# A minibinder for a PhyH-family dioxygenase

How can two helices fit a site made largely of loops, where aromatic and aliphatic side chains lie among charged groups and exposed backbone? A binder has to cover the greasy parts without burying polar groups that then lack a partner. The target here is an ectoine hydroxylase-related dioxygenase of the phytanoyl-CoA dioxygenase (PhyH) family, from Bacteroidota, and the binder has 63 residues. All structures and binding effects described are predictions, and none has been measured.

Target sequence: MKATPLTEQQIEFYNTNGYLVVEDLISPEEVQQYKALYDDFLAGKINVGTNRSDLGADLGNSEKVENITQIMWPSDFIPELLVMPYHLRALAISKQLMGEDSEMDFDMLINKSPFTNTITPWHQDEAYWLNVPDKRATSCWLSLDYATLDSGCMWFVPGSNLREVRQHAFAAKKGGALSCNASEDEGVSVELKPGSCTFHHGRTLHYSRGNSTGGNRRAFIINFRPADMIRYEREHGFDHGKQNAGNRQLQNDEFAK

Starting binder: NKEKLKVLRAHLEKLQKMQKELQEYLKEAKEDGDKEDAAQAQFFLNMVNGYIRGAQKGIAALQ

The two are predicted to dock like this:
């Protein structure tokens, strides 16, 4: 049940490059259990209301299958997730990367549907978050499928965690370009087998290609922050779209000790 | 709550600036027939809209 201790070299790699690959965080049997829960979410068997959105939604045609399904706070709807292997092992690793005060900030599901070919553009997560005094953050990105170049694996710009957050301003197309853009020449791709994951810092610039394969690419993300900063965010009304305050209270009780 | 509202309102203002810029970019990408640029702008717009809704709910809760 416990995650393997990280080596000093792994921790140094994370601090220097802004990401870390952790192979086999969960077993193949555990992957199948998570796939079953994930598919219940995707099929709509669990009513998540407005916590579900399509990040690739086309404004002009609502009849298409969802391109990039985002489900925020799956642990609000299935609280058992908070004590299952993925959440526990990811938390244990996050403490080694970030400090013993690391706690789960939020979780989410991100699925790229077959043949959608819709990219997740280059971005840094911190650009969208409430400004807080302590900038420590790490996101665990767990793949439940083969994450390949063709299915939309992650790309990172090494060292971007050590630089200023790029301006996420979007100038008018005729007079400018997306100002947060990077290129694949700056980045490294990280292919993963099912049950493997990456951790990336909140400032690490990242992206993924579209899914040109016939299968889903199901990612399960947990974001970790210092406990004091999670409390600061919640006191300032920022909770990443949480609808069920009861699950937030349960999470805090488990980790505040 | 007055200081907390000030912080959250400043954040909402940042998000709304991003939203406006993305709406203009998306409009121009559609006019030019640039499907990839339109999809990228739409992705960011969908994400920013989610954060805007969250900030608005937080402001209502703090008032």
């Amino acid at each position: 049940m416990k995650a393997t201790p990280l080596t000093e070299q792994q921790i140094e790699f994370y601090n220097t490059n802004g990401y870390l690959v952790v192979e086999d965080l969960i077993s193949p049997e555990e992957v199948q259990q998570y796939k079953a829960l994930y598919d219940d979410f995707l099929a709509g068997k669990i009513n998540v209301g407005t916590n579900r959105s399509d990040l690739g939604a086309d404004l002009g045609n609502s009849e298409k299958v969802e391109n990039i399904t985002q489900i925020m706070w799956p642990s609000d709807f299935i609280p058992e997730l908070l004590v299952m292997p993925y959440h526990l092992r990811a938390l244990a690793i996050s403490k080694q990367l970030m400090g013993e005060d690391s706690e789960m900030d939020f979780d989410m599901l991100i699925n790229k549907s077959p043949f959608t070919n819709t990219i997740t553009p280059w971005h840094q997560d911190e650009a969208y978050w409430l400004n807080v005094p302590d900038k420590r953050a790490t996101s665990c990105w767990l793949s439940l499928d083969y994450a390949t170049l063709d299915s939309g694996c992650m790309w990172f710009v090494p060292g971007s965690n050590l630089r200023e957050v790029r301006q996420h301003a979007f100038a008018a197309k005729k007079g400018g370009a997306l100002s947060c853009n990077a290129s694949e020449d700056e980045g490294v791709s990280v292919e993963l087998k099912p049950g493997s994951c990456t951790f990336h810092h909140g400032r690490t610039l990242h992206y993924s290609r579209g899914n040109s394969t016939g299968g889903n690419r199901r990612a399960f993300i947990i974001n970790f922050r210092p406990a004091d900063m999670i409390r600061y965010e919640r006191e300032h009304g920022f909770d990443h779209g949480k609808q069920n305050a009861g699950n937030r209270q349960l999470q805090n009780d488990e980790f505040a000790k | 709550n007055k200081e907390k509202l000030k912080v959250l309102r400043a954040h909402l203002e940042k998000l709304q600036k991003m939203q406006k810029e993305l709406q203009e970019y998306l409009k121009e990408a559609k006019e030019d027939g640039d499907k990839e640029d339109a999809a990228q702008a739409q992705f960011f717009l969908n994400m920013v809209n989610g954060y805007i809704r969250g900030a608005q709910k937080g402001i209502a809760a703090l008032q």

Every mutation is in the binder. Each mutant is built on and compared with the reference, the best design up to that point.

## The target's loops and aromatic residues

Is Y25->E, in helix 1, affinity-enhancing, affinity-reducing or neutral?

Result: Neutral, by prediction. The tyrosine lies against target K173, A177 and L178, whereas glutamate only grazes target F170 and A171. The ring's contacts seem dispensable in this setting, but with nothing gained, the starting design remains the reference.

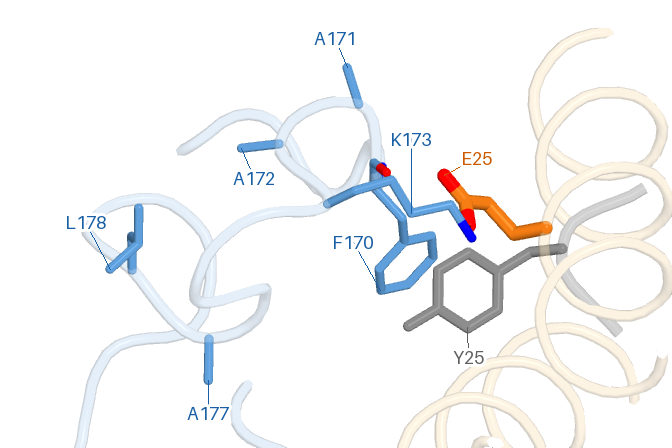
Y25->E near target F170, K173 and L178, with the old side chain gray, the new one orange and target residues blue. The close-ups each come from a single predicted structure, whose polar contacts are dashed; only those that persist from model to model count as bonds in the text.

Suppose Q40->W + Y51->V were present in helix 2. Would this be a poorer binder?

Result: Yes, a far poorer one is predicted. W40 keeps glutamine's contacts with target P121 and L178 and adds C180. V51 still meets target F238 but no longer reaches Y128, and binder H11 and K14 lose their hydrogen bonds to the target backbone. Removing the tyrosine is a plausible cause, though this pair cannot separate the two mutations.

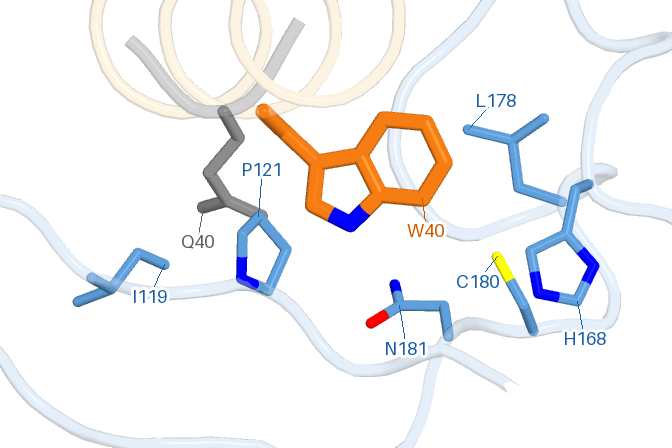
Q40->W with target P121, L178 and C180.

If we swap in H11->L on helix 1, does the binder hold the target any differently?

Result: Yes, it is expected to lose hold. Histidine hydrogen-bonds to the backbone of target Y128 and rests against W129, L130 and F238. Leucine keeps only the last two contacts. Its side chain cannot form a hydrogen bond, which suggests that hydrophobic bulk alone is insufficient here.

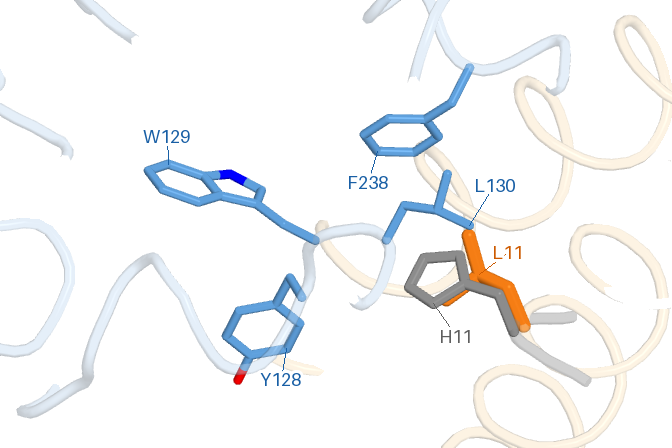
H11->L among target Y128, W129, L130 and F238.

## Around target D58 and L59

Does Q42->R, in helix 2, enhance affinity, reduce it or leave it unchanged?

Result: It enhances predicted affinity, and this mutant becomes the reference. Glutamine only skims target L55, A57 and L59, while arginine settles against D58. Binder K30 also gains a salt bridge to that aspartate, and binder L45 meets target L59. A long, positive side chain probably suits this acidic spot and helps its neighbors engage the loop.

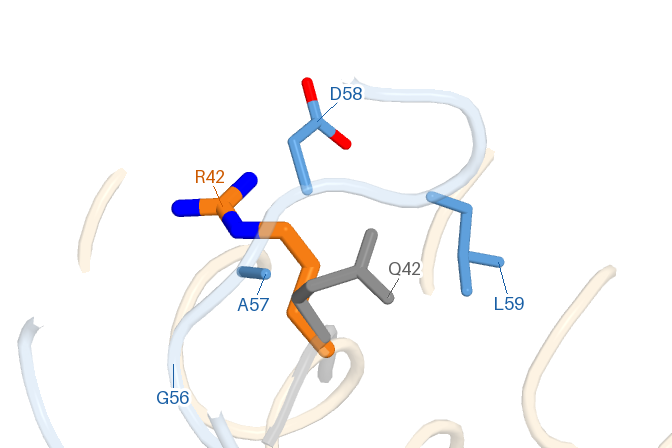
Q42->R beside target G56, A57, D58 and L59.

Suppose helix 1 carried L26->P. Would binding suffer?

Result: Yes, severely, in the prediction. Leucine hardly reaches target L59 and proline has no lasting target contact, so little direct packing is at stake. Proline lacks the backbone NH that a helix uses for hydrogen bonding and probably distorts this one. That would fit the loss of the salt bridge from binder K30 to target D58.

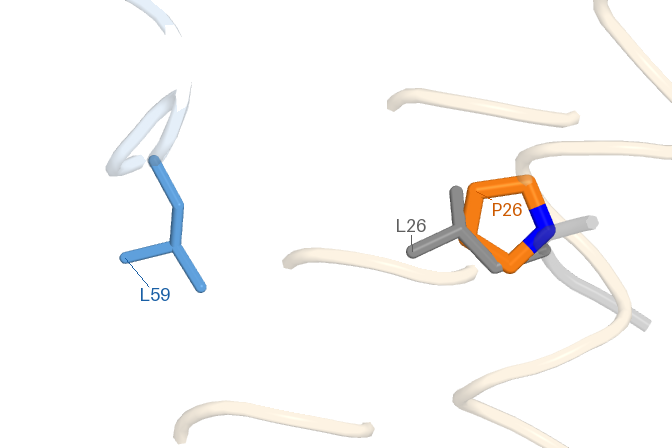
L26->P with target L59.

## The face and ends of helix 2

With F44->G + Y51->R swapped in, does the binder's hold change?

Result: Yes, the modelled hold is much weaker. F44 nestles among target P121, H123, Y128, F170 and L178, while glycine retains only a glancing contact with Y128. R51 still lies against target Y128 and F238 and adds a hydrogen bond to the Y128 backbone. An emptied pocket, a more flexible helix and a charge placed among aromatic rings could all contribute.

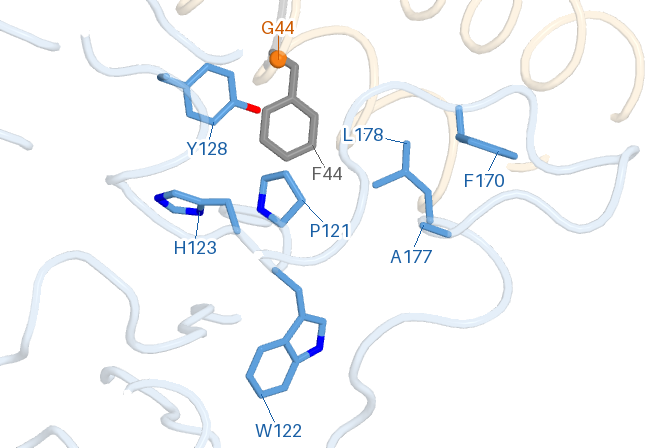
F44->G among target P121, H123, Y128, F170 and L178.

How should E36->D + L62->V be classed: affinity-enhancing, affinity-reducing or neutral?

Result: Affinity-reducing, as computed. Neither acid at position 36 contacts the target consistently, and shortening L62 removes its contact with target H236. Aspartate and valine also favor helices less than the residues they replace, so either mutation may be responsible.

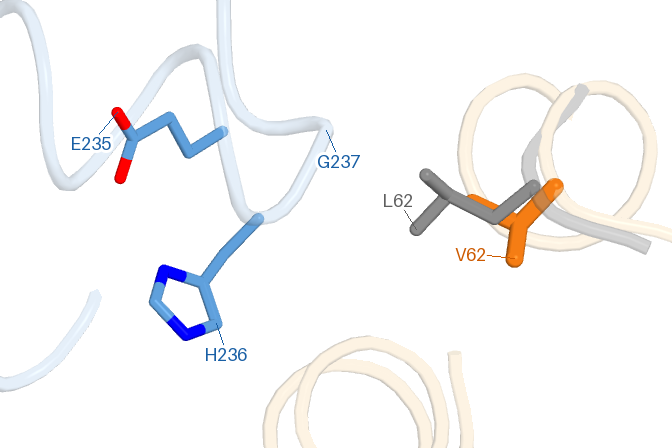
L62->V near target E235, H236 and G237.

## Around target Y128 and F170

If M18->Q were present in helix 1, would the binder be poorer?

Result: No, it is predicted to be about as good as before. Methionine's packing against target Y128 gives way to a contact with F170 and a hydrogen bond to the H168 backbone. The exchange appears even, and the reference keeps M18.

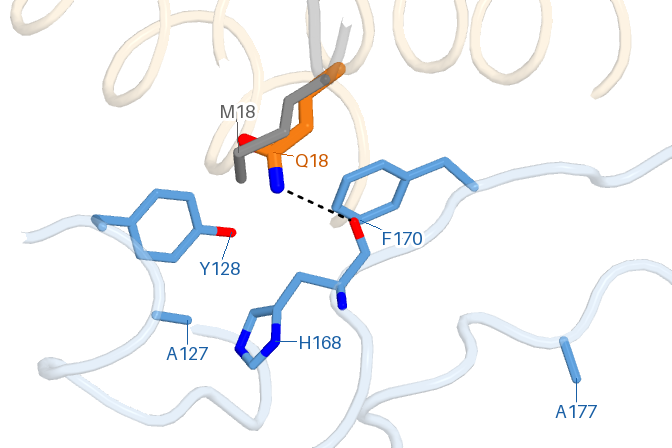
M18->Q with target Y128, H168 and F170.

Does swapping in Y51->W on helix 2 alter the binder's grip?

Result: Yes, it loses much of its predicted grip. Tryptophan retains tyrosine's contacts with target Y128 and F238 and adds W129, so the contacts do not explain the drop. The larger ring may fit only with strain.

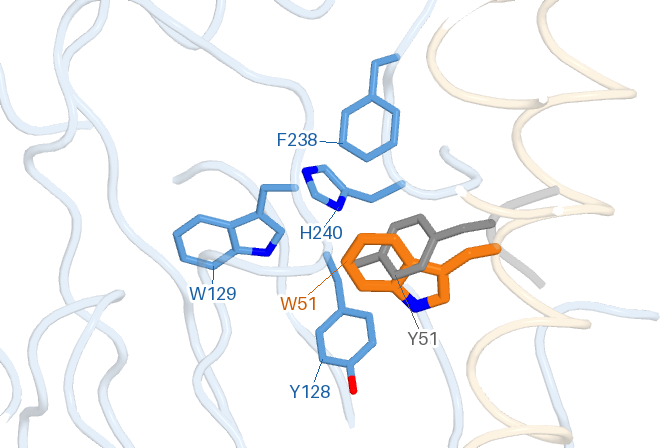
Y51->W among target Y128, W129, F238 and H240.

Does E21->N, in helix 1, count as affinity-enhancing, affinity-reducing or neutral?

Result: The prediction is neutral, and E21 stays. Glutamate has no stable target contact in this reference, while asparagine touches target F170 and hydrogen-bonds to the backbone of A169 and F170. Such bonds may only repay the cost of displacing water.

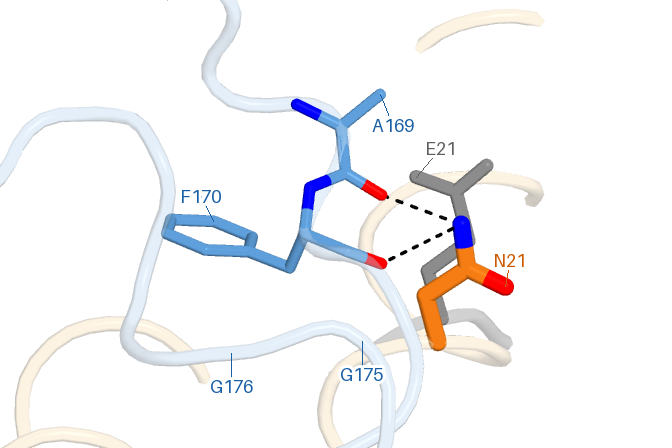
E21->N beside target A169 and F170.

Suppose K14->Y + F43->W were present, one in each helix. Would the design bind more poorly?

Result: No, it is predicted to bind better, and both mutations join R42 in the reference. Y14 preserves lysine's hydrogen bond to the backbone of target A127. W43 keeps target L55, T120 and P121 and trades I68 for H123, while binder D37 gains a salt bridge to target K173. The broader indole may cover its patch more fully, but neither mutation is tested alone.

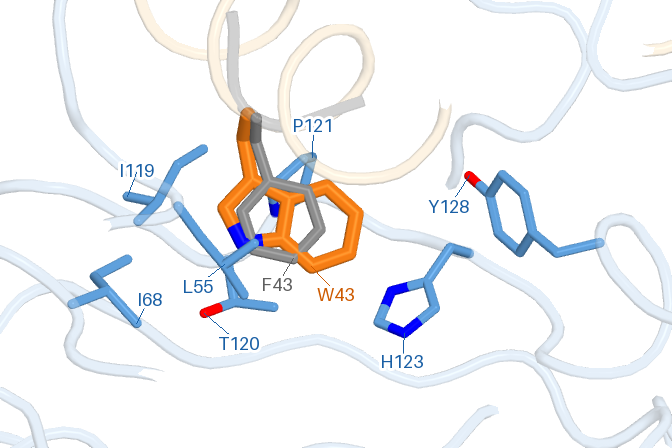
F43->W with target L55, I68, T120, P121 and H123.

## Along helix 2

If we swap in M47->V, does the binder hold on any differently?

Result: Not really; the modelled hold is about the same. Both side chains touch target L55, and valine also meets Y128, while a few binder contacts with target F170 and K173 lapse elsewhere. Either hydrophobic residue seems adequate, and M47 stays.

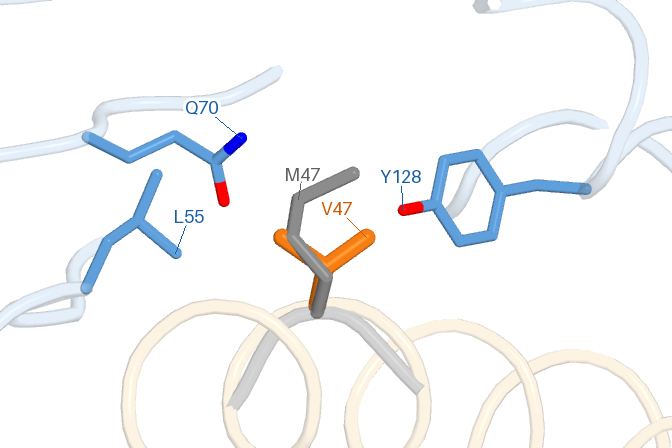
M47->V near target L55, Q70 and Y128.

Is the Y51->Q mutant higher in affinity, lower or unchanged?

Result: Lower, by prediction. In this reference, tyrosine lies against target Y128, F238 and H240 and hydrogen-bonds to H240. Glutamine merely brushes the first two. Taken with the tryptophan mutant, this points to a need for a ring of tyrosine's size, perhaps with its hydroxyl.

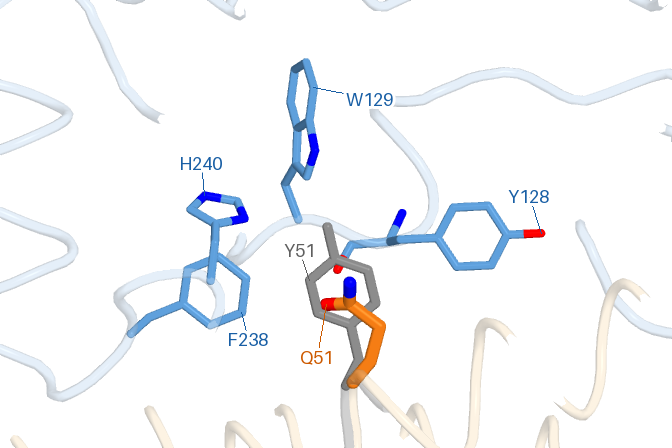
Y51->Q with target Y128, F238 and H240.

Would V48->A make this a poorer binder?

Result: No, it is computed to be roughly as good. Alanine keeps just a trace of valine's contact with target Y128, and binder F44 also loses touch with that ring. These contacts may be minor, or alanine's preference for helices may offset them. The reference keeps V48.

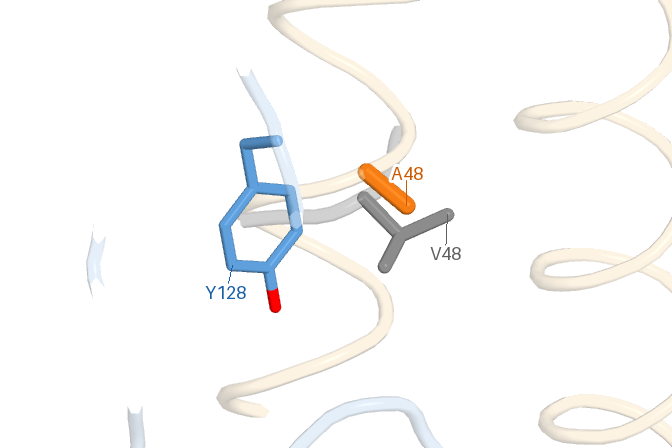
V48->A beside target Y128.

With Q40->V in place, is the target held any differently?

Result: Not appreciably, in the model. Valine touches target I119 and P121 just as glutamine does, so the amide appears unnecessary. The mutation is not carried forward.

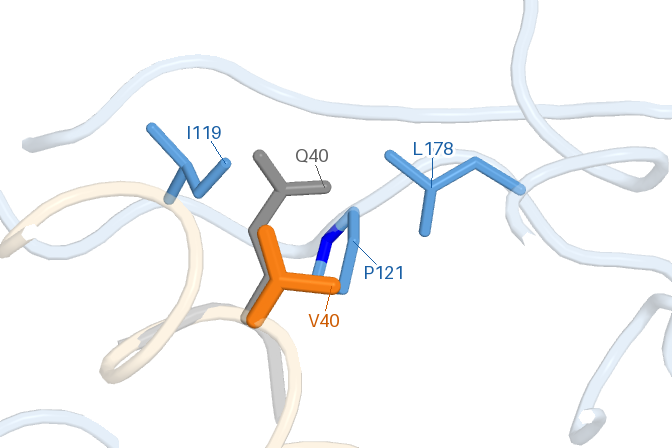
Q40->V near target I119, P121 and L178.

Which describes R42->H + G58->H: affinity-enhancing, affinity-reducing or neutral?

Result: Neutral, as modelled, so the reference stands. H42 keeps the contact with target D58 and adds packing and a backbone hydrogen bond at L59. Where glycine scarcely reaches target G237, H58 rests on it and hydrogen-bonds to target D239. The extra contacts bring no net gain, possibly because arginine's charge is lost.

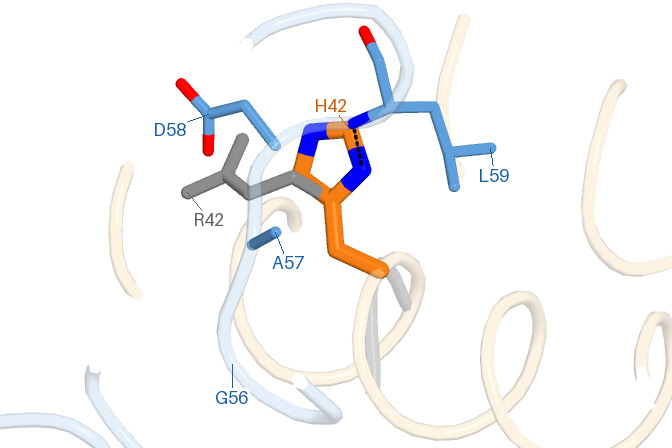
R42->H with target A57, D58 and L59.

## Helix 1 and target H168 to K173

Suppose E21->G + E28->A were present. Would binding be poorer?

Result: No, it is expected to stay about the same. In this reference, E21 touches target F170 and E28 touches target K173, each with a hydrogen bond to the backbone. Glycine only grazes target A171, and alanine makes no persistent contact. These polar links probably contribute little, though the reference retains both glutamates.

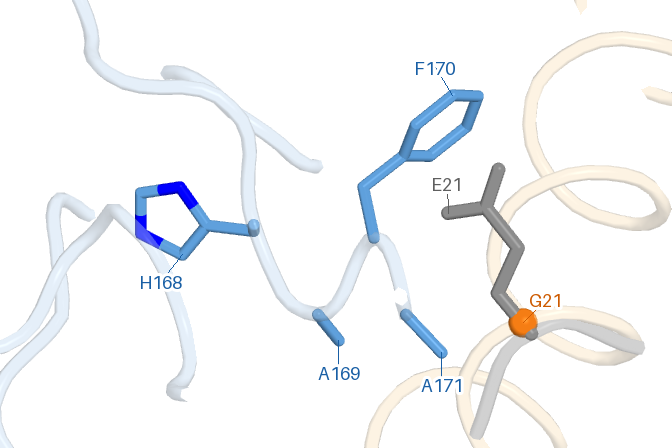
E21->G near target A169, F170 and A171.

If we swap in L22->D, does the hold on the target change?

Result: Yes, the binder is predicted to hold on better, and this mutant becomes the reference. Leucine lies against target F170, whereas aspartate makes only faint contact with H168. Binder Y25 now meets target F170, and binder Y51 gains target W129. Meanwhile, binder E21 stops packing against target F170, as do binder Y25 and E28 against target K173. Aspartate's own contacts do not explain the gain, which may come from the interface resettling.

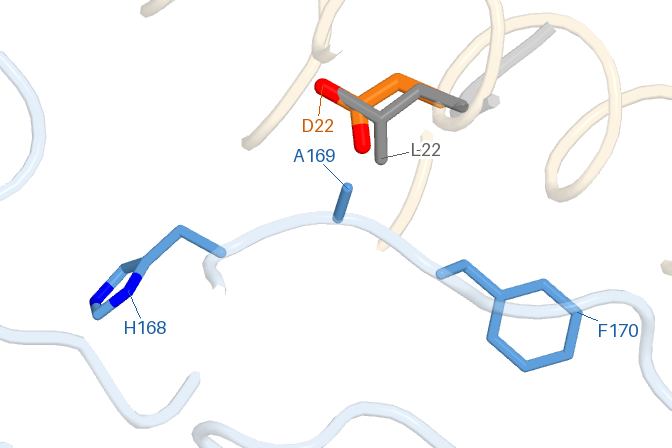
L22->D beside target H168, A169 and F170.

## The whole interface

The best design carries K14->Y + L22->D + Q42->R + F43->W. It is predicted to bind far better than the starting design, and its interface is modelled with confidence.

Final binder: NKEKLKVLRAHLEYLQKMQKEDQEYLKEAKEDGDKEDAAQARWFLNMVNGYIRGAQKGIAALQ

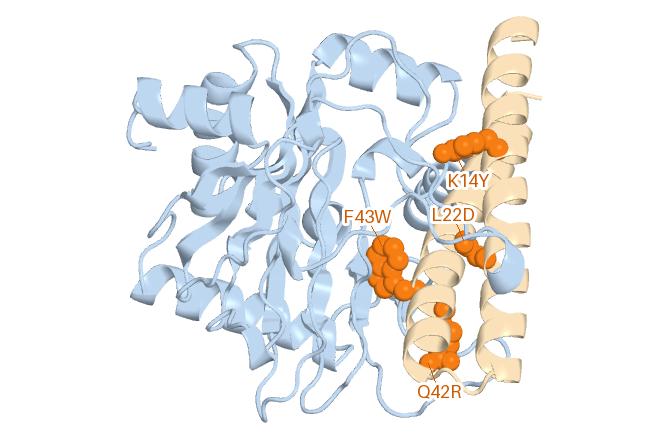
The final complex, with the target pale blue, the binder pale orange and side chains that differ from the start as orange spheres.

What does this target want from a binder? The predictions favor rings that combine packing with a hydrogen bond around target Y128 and F238: histidine at binder position 11 and tyrosine at 51. Every mutant that replaces Y51 fares worse. Near target P121 they favor the binder aromatics W43 and F44, along with Y14 by target A127, although the evidence for all three comes from paired mutations. They also favor arginine at 42, facing target D58, and aspartate over leucine at 22. Binder N46 hydrogen-bonds to the backbone of target D54, L55 and A57, but its importance is untested.

Binder positions 18, 21, 25, 28, 40, 47 and 48 each tolerate at least one substitution, and extra hydrogen bonds at 18 or 21 bring no predicted benefit. The predictions argue against proline within helix 1, leucine at 11, and a bulkier or non-aromatic residue at 51. Less certainly, they also argue against glycine at 44, tryptophan at 40, and shortening positions 36 and 62 together.